Design review of a nanobody against ClpS

The target is the ATP-dependent Clp protease adapter protein ClpS from Pseudomonadota: MPDEPPVPPVKPPTQPARDGGAGGAVVAERKAQRVKPPSLYQVVLLNDDYTPMEFVVMVLQHYFQRDLETATHIMLKIHHEGRGVCGVYPKDVAATKVELVLAAARRDGHPLQCIMEAA

The starting nanobody, numbered sequentially rather than by an antibody scheme, is: EVQLVESGGGVVQPGGSLRLSCAASGFTVSKAFMSWVRQAPGKGPEWVSRISGFGGRTYYADSVKGRFTISRDNSKNTLYLQMNSLRPEDTALYYCARWKIGGLTPLSSSQGTLVTVSS

Computed backbone of the complex, before any changes:
């Protein structure tokens, strides 16, 4: 009967690049870094009395790559709490996402508000 | 133009069944967050059932759970409420509603169809 040897030290599973590592959580510990440390911004959606819930879910899926369950959860948070964080990005990426979301909302006739804040 | 037109109300004896329909135009029911709401005489509105847009997850008030079923037919852009084991306390004006990201009132609602449960 072959003995099952003690497992050698498991190579650490390299990190959970579930989200491709773009998430601010991976780099949440921003140490004192070089000359220009990255500035991260969170993109936030706000509620209003006119934008359909399904439009907000679509925005979260399309512009922020959230799956349906996560997008619905964030949408409900916006509904109940007045705001919800859609994602965290470098400044220029966050600004681009804000512009794209506002353009999509206005194209469909919705007053949806989207802002960015230092993370 | 968004319209919601309901039908299927009427008078039924306790223990009976009815199916309400809510035909929608101007938006896609299968993507929308829709609900059935009822208002009994002399009372405020009470949500009865909700169906989330994508994914179609359903929710029910405790008072109707197990007796009522919300559903939709995407080919007809129509929302349904199957009501079984009806009781006199289910007597109310029933209407369907499409929800918005903020506030406590719907974005759109139908005018309502009366359901009367009495011997």
């Amino acid at each position: 009967m072959p003995d099952e040897p003690p497992v050698p030290p498991v190579k650490p599973p390299t990190q959970p690049a579930r989200d491709g590592g773009a998430g601010g959580a991976v780099v949440a510990e921003r140490k004192a870094q070089r000359v220009k440390p990255p500035s991260l911004y969170q993109v936030v959606l706000l509620n209003d009395d006119y934008t359909p819930m399904e439009f907000v879910v679509m925005v979260l899926q399309h512009y922020f790559q959230r799956d349906l369950e996560t997008a619905t959860h964030i949408m409900l948070k916006i509904h109940h709490e007045g705001r919800g964080v859609c994602g965290v990005y470098p400044k220029d990426v966050a600004a681009t996402k804000v512009e794209l979301v506002l353009a999509a909302a206005r194209r469909d006739g919705h007053p949806l508000q989207c802002i960015m804040e230092a993370a | 133009e968004v319209q919601l037109v309901e039908s299927g109300g009427g008078v039924v004896q306790p223990g009976g069944s009815l199916r309400l329909s809510c035909a929608a135009s101007g938006f896609t029911v299968s993507k929308a967050f829709m609900s059935w709401v009822r208002q009994a005489p002399g009372k405020g509105p009470e949500w009865v059932s909700r169906i989330s847009g994508f994914g179609g997850r359903t929710y029910y008030a405790d008072s109707v759970k197990g007796r009522f079923t919300i559903s939709r037919d995407n080919s007809k852009n129509t929302l349904y409420l199957q009501m079984n084991s009806l009781r006199p306390e289910d007597t109310a004006l029933y209407y369907c509603a499409r929800w918005k990201i903020g506030g406590l009132t719907p974005l759109s609602s139908s005018q309502g169809t009366l359901v009367t449960v009495s011997s």

Every structure and outcome here is a computed prediction, and no binding has been measured.

The first design makes the changes A32S and I101Y. Binder A32 only grazes target E54, while I101 sits among target N47, D48, T51, V56, M75, I78 and H79, its backbone hydrogen bonding to T51 and H79. The pair leaves the nanobody a much weaker predicted binder. No reliable pose emerges, possibly because tyrosine is too large for that pocket, and the starting sequence remains the current lead.

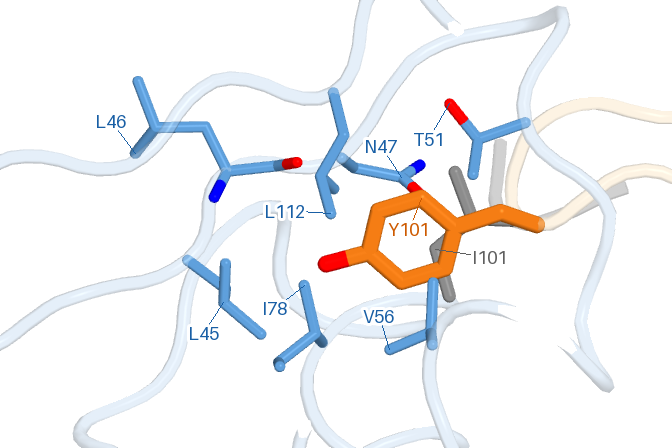
I101Y is shown near target N47, T51, V56 and I78, with the old side chain gray, the new one orange and target residues blue. The close-ups each come from a single predicted structure, whose polar contacts are dashed; only those that persist from model to model count as bonds in the text.

The next design combines K31I, F54G and K100T. Binder K31 brushes target E54, F54 rests on target V57 and L68, and K100 lies against target D49 and Y50. The combination is worth a look, because it improves predicted binding. In a shifted pose, I31 covers target E54, V57, M58 and L68, taking over the patch that G54 largely vacates. T100 keeps the lysine's packing partners and adds a hydrogen bond to the target D49 backbone. Either gain could contribute, and all three changes enter the current lead.

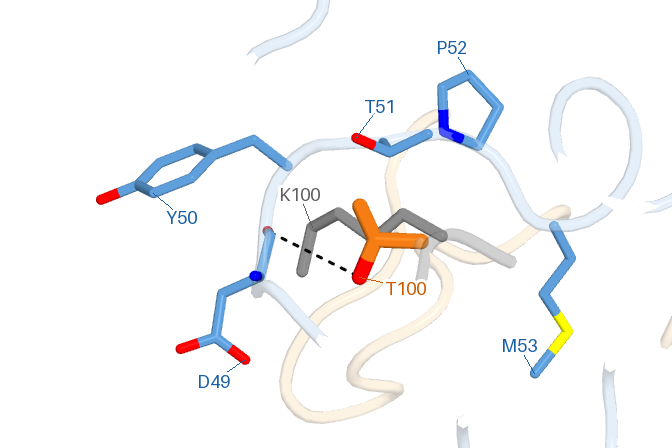
K100T is shown beside target D49 and Y50, with the old binder laid onto the new pose.

L104F and P106I follow. Binder L104 leans on target D49, and P106 has no steady contact. Relative to the current lead, they make the predicted interaction stronger. The pose adjusts: F104 stays on target D49, I106 meets target P52 as binder L107 leaves it, and binder F27 reaches target E54. Isoleucine may offer the target's proline ring a better nonpolar partner, though neither change is tested alone. Both carry forward.

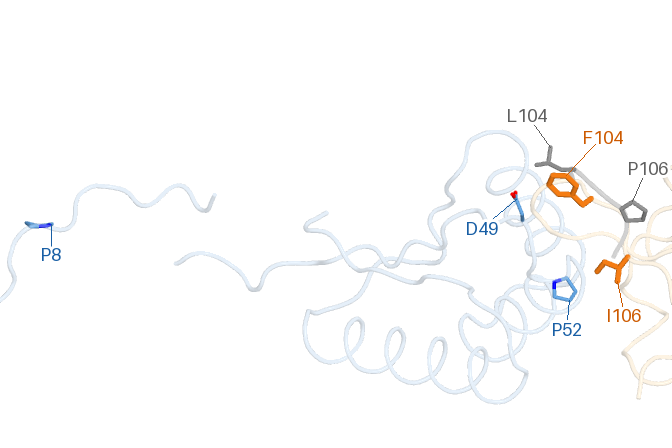
L104F and P106I are shown with target P8, D49 and P52.

G54S and I101L alter a binder glycine with no steady contact and the isoleucine now lying against target N47, D48, T51, M53, V56 and M75. The model says they greatly weaken the interface. S54 stays out of contact, while L101 keeps its backbone bonds but trades packing on target T51 and M53 for I78. Binder I31 also leaves target V57 and L68, suggesting a poorer fit across the site.

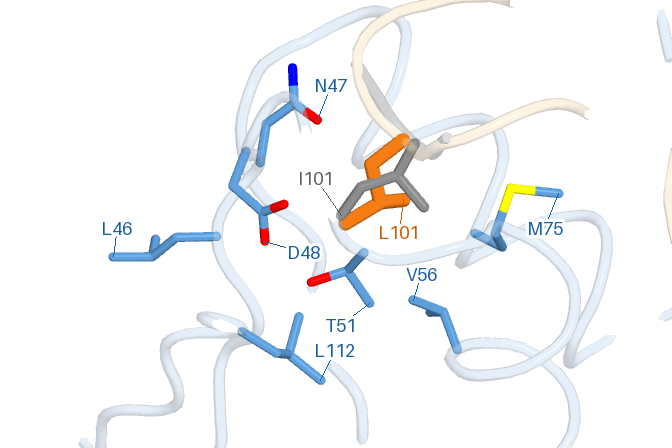
I101L is shown among target N47, D48, T51, V56 and M75.

Another design brings together F33Y, I101Q and I106E. Binder F33 covers target M53, T72, M75 and L76, I101 fills its pocket, and I106 touches target P52. In predicted binding, this variant is severely impaired. It has no dependable pose, plausibly because all three changes put polar groups against largely nonpolar surfaces.

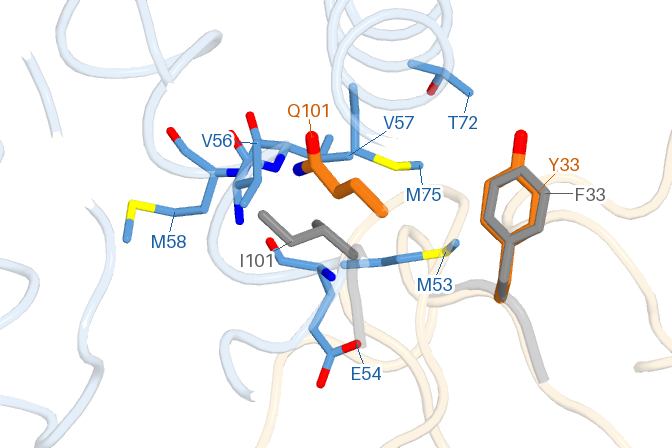
I101Q and F33Y are laid onto the earlier pose near target M53, V56, T72 and M75.

S52E is then paired with I101L. Binder S52 makes no lasting contact, whereas I101 is seated between target T51, V56 and M75. All told, the variant is predicted to bind much more weakly. The pose moves, E52 merely skims target L76, and L101 loses target D48 and M53. New hydrogen bonds form to target D49, but apparently do not make up for lost packing, including that of binder W99 and I106.

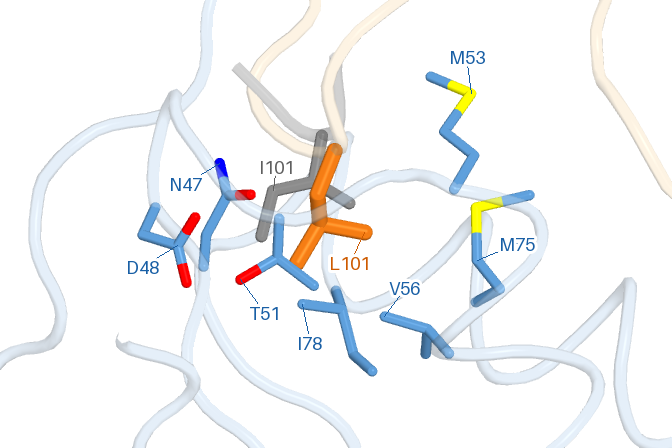
I101L is shown near target T51, M53, V56 and M75, with the old binder laid onto the new pose.

Next come G102A and I106T. The backbone of binder G102 hydrogen bonds to target N47 and D48, and I106 rests on target P52. These changes leave a far weaker binder in the model. A102 keeps both bonds and touches target D49, but T106 loses steady contact and binder I101 slips off target D48 and M75. The added methyl may disturb the loop, or threonine may cover the proline poorly.

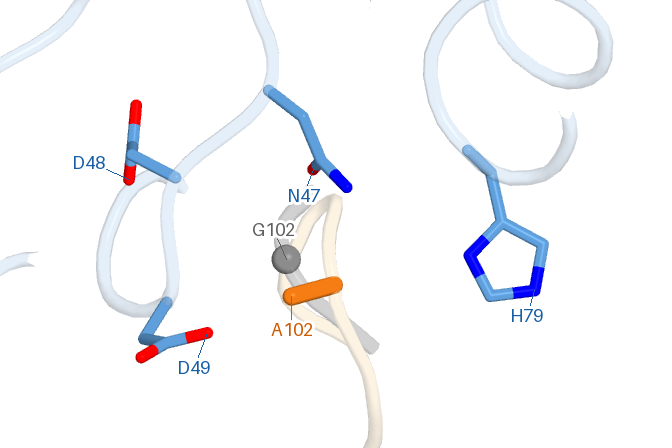
G102A is shown by target N47, D48 and D49, with the old binder laid onto the new pose.

I101L on its own replaces the binder side chain that touches target N47, D48, T51, M53, V56 and M75. It merits a look, because it impairs predicted binding. Leucine keeps the backbone bonds and reaches target I78, but gives up packing on T51 and M53, and binder G102 loses its bond to target N47. Since the two side chains are the same size, the pocket seems to prefer isoleucine's branching close to the backbone. The current lead keeps I101.

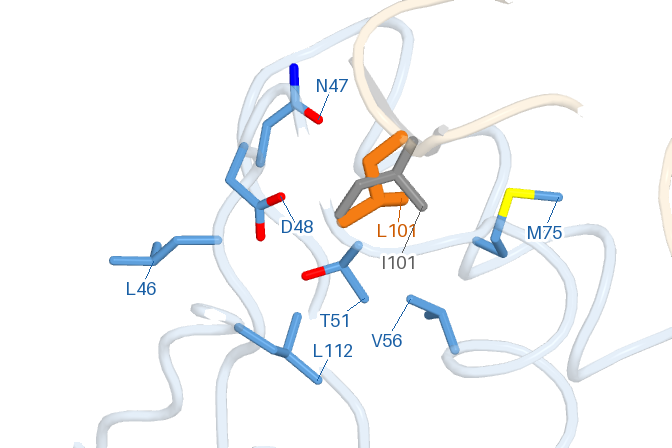
I101L is shown with target L46, N47, T51, V56 and M75.

F27H, R98Y and G102I arrive together. Binder F27 lies against target E54, R98 forms a salt bridge with that glutamate, and G102 bonds to target N47 and D48. Against the current lead, the predicted interaction is much weaker. No trustworthy pose is found; removing the charge pair and crowding the glycine position are both possible causes.

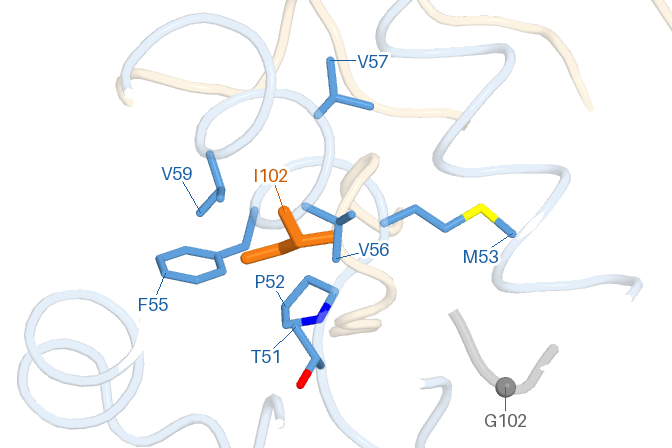
G102I is laid onto the earlier pose, with target T51, P52, M53 and V56 drawn.

F33L and T100M replace the binder ring on target M53, T72, M75 and L76 and the threonine bonded to target D49. The model says they weaken the interface substantially. In a shifted pose, L33 misses target T72, and M100 lies along target Y50, T51 and P52 without the hydrogen bond. Binder F104 and I106 lose their contacts too, so the longer methionine may be displacing the loop.

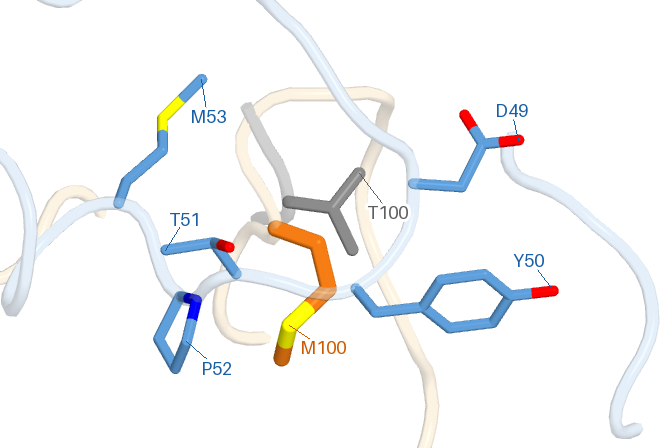
T100M is shown along target D49 to M53, with the old binder laid onto the new pose.

A32Y and I101R change a binder alanine that now touches target E54 and the isoleucine in the pocket. Binding-wise, the variant is predicted to be heavily impaired. The model settles on no pose, perhaps because a long, charged arginine is ill suited to the space between target V56 and M75, though tyrosine's bulk could also matter.

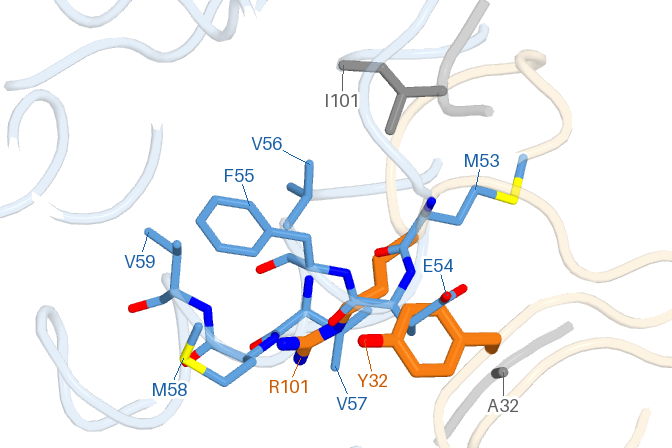
I101R and A32Y are laid onto the earlier pose near target M53, E54, V56 and V57.

The following design carries R57S, I101L and F104P. Binder R57 lightly touches target T72 and L76, I101 occupies the pocket, and F104 meets target D49. Overall, it is expected to bind much more weakly. The pose shifts, neither S57 nor P104 holds a contact, and binder G102 loses its bond to target N47. Proline may constrain the loop and add to the cost already seen for leucine.

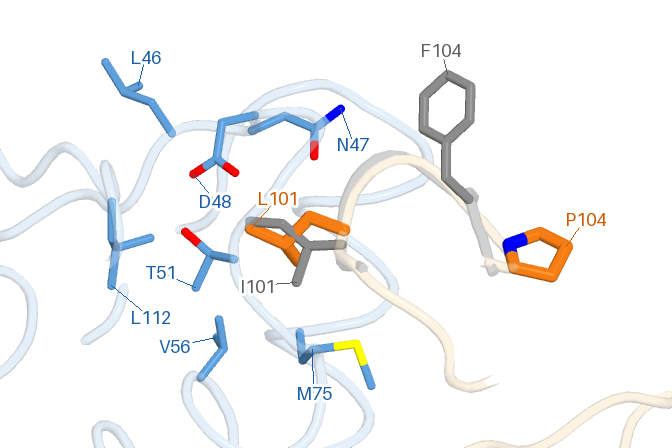
I101L and F104P are shown with target N47, D48, T51, V56 and M75.

F27K and T100F replace the binder ring on target E54 and the threonine beside target D49 and Y50. They leave the nanobody a much weaker predicted binder. K27 finds no steady partner despite its positive charge, and F100 moves onto target Y50, T51 and P52 without a hydrogen bond. The altered pose also pulls binder I31 off target E54, V57 and M58, which probably contributes.

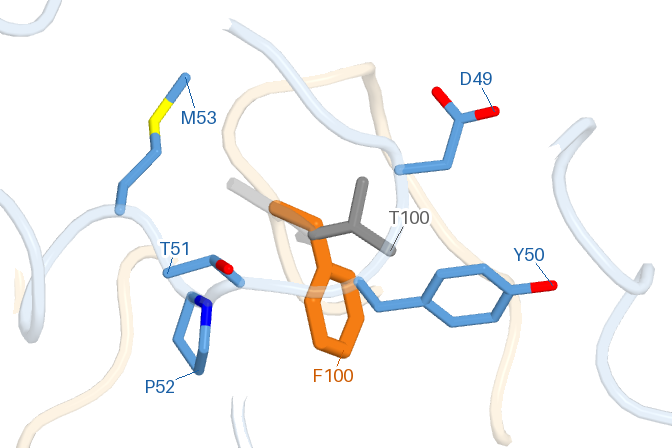
T100F is shown near target Y50, T51 and P52, with the old binder laid onto the new pose.

F33M, I101T and G102M change the binder ring beside target M75, the pocket isoleucine and the glycine bonded to target N47 and D48. The set deserves a look, because it sharply impairs modelled binding. With the pose shifted, M33 loses target T72 and M75, T101 gains a bond to the target D48 backbone but loses V56, and M102 no longer bonds to target N47. The new polar contact seems a poor exchange for nonpolar packing.

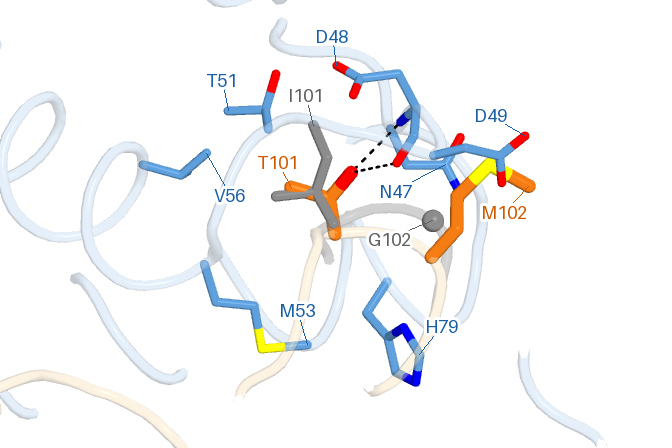
I101T and G102M are shown near target N47, D48 and T51, with the old binder laid onto the new pose.

I31K, T100K and I101L come next. Binder I31 covers target E54, V57, M58 and L68, T100 bonds to target D49, and I101 holds the pocket. Compared with the current lead, the computed interaction is far weaker. In the new pose K31 and L101 have no steady contact, and K100 only grazes target M53. Disturbing several anchoring points at once probably unseats the binder.

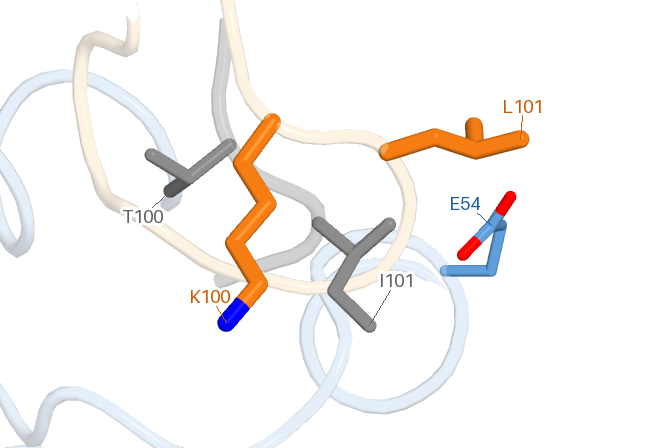
I101L and T100K are shown with target E54, the old binder laid onto the new pose.

I31K, T100K and F104L restore starting residues where binder I31 covers the patch around target V57, and T100 and F104 touch target D49. The model says this weakens the interface drastically. No reliable pose remains. Losing the isoleucine's packing and the threonine's bond may matter, but contacts do not fully explain the result, since the starting design docks with all three restored residues.

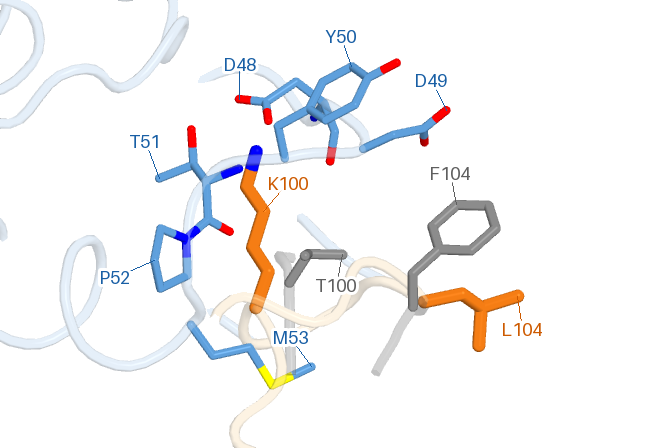
F104L and T100K are laid onto the earlier pose beside target D49, Y50 and P52.

A further design has F33I, T100K and G103S. Binder F33 spans target M53, T72, M75 and L76, T100 bonds to target D49, and G103 just reaches target H79. Predicted binding is badly impaired. With no dependable pose the cause is uncertain, though isoleucine may cover less surface than the ring, and lysine lacks threonine's hydroxyl.

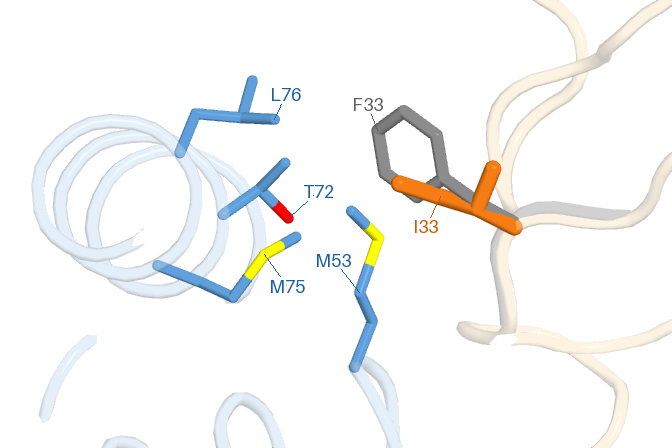
F33I is laid onto the earlier pose with target M53, T72, M75 and L76.

W99I changes a binder residue that rests on target M53 and shares a backbone hydrogen bond with it. All told, this variant is predicted to bind more strongly. I99 keeps both interactions, so the contacts do not explain the gain; a smaller side chain may simply fit more easily. The change joins the current lead.

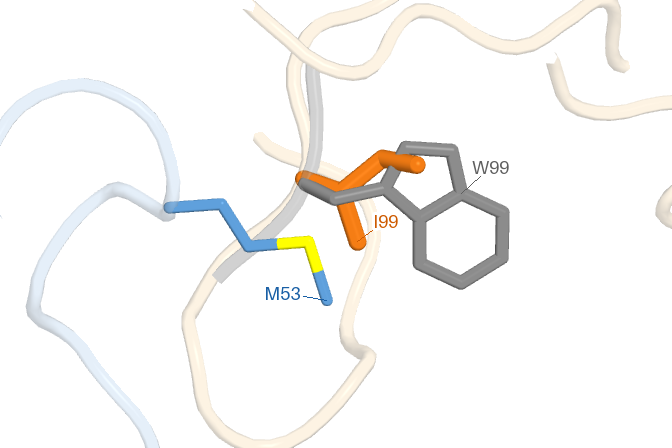
W99I is shown next to target M53.

The best design overall carries K31I, F54G, W99I, K100T, L104F and P106I. It is predicted to bind far better than the start, with a confidently modelled interface.

Its sequence is: EVQLVESGGGVVQPGGSLRLSCAASGFTVSIAFMSWVRQAPGKGPEWVSRISGGGGRTYYADSVKGRFTISRDNSKNTLYLQMNSLRPEDTALYYCARITIGGFTILSSSQGTLVTVSS

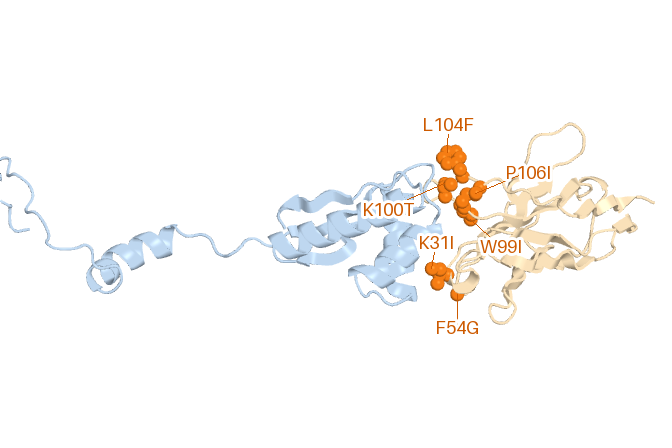
The whole final complex is shown with the target pale blue, the binder pale orange and side chains that differ from the start as orange spheres.

The predictions favor a binder whose residues 99 to 102 make backbone hydrogen bonds to target N47, D48, T51, M53 and H79. Binder position 101 is best as isoleucine, nestled against target V56, M75 and I78, where even leucine does worse. Isoleucine is also preferred over tryptophan at 99. Only these two preferences rest on single changes.

The grouped changes suggest keeping binder T100 for its bond to target D49, and glycine at 102. They also favor nonpolar side chains around that core: binder I31 on target V57, M58 and L68, binder F33 on target M53, M75 and L76, binder F104 on target D49, and binder I106 on target P52. In the best design, binder F27 and A32 rest on target E54, while binder R98 and R57 form salt bridges with target E54 and E69, respectively. The predictions argue against polar, charged or aromatic residues at 101, long or bulky ones at 100, added bulk at 102, polar ones at 31 or 106, and replacing F33.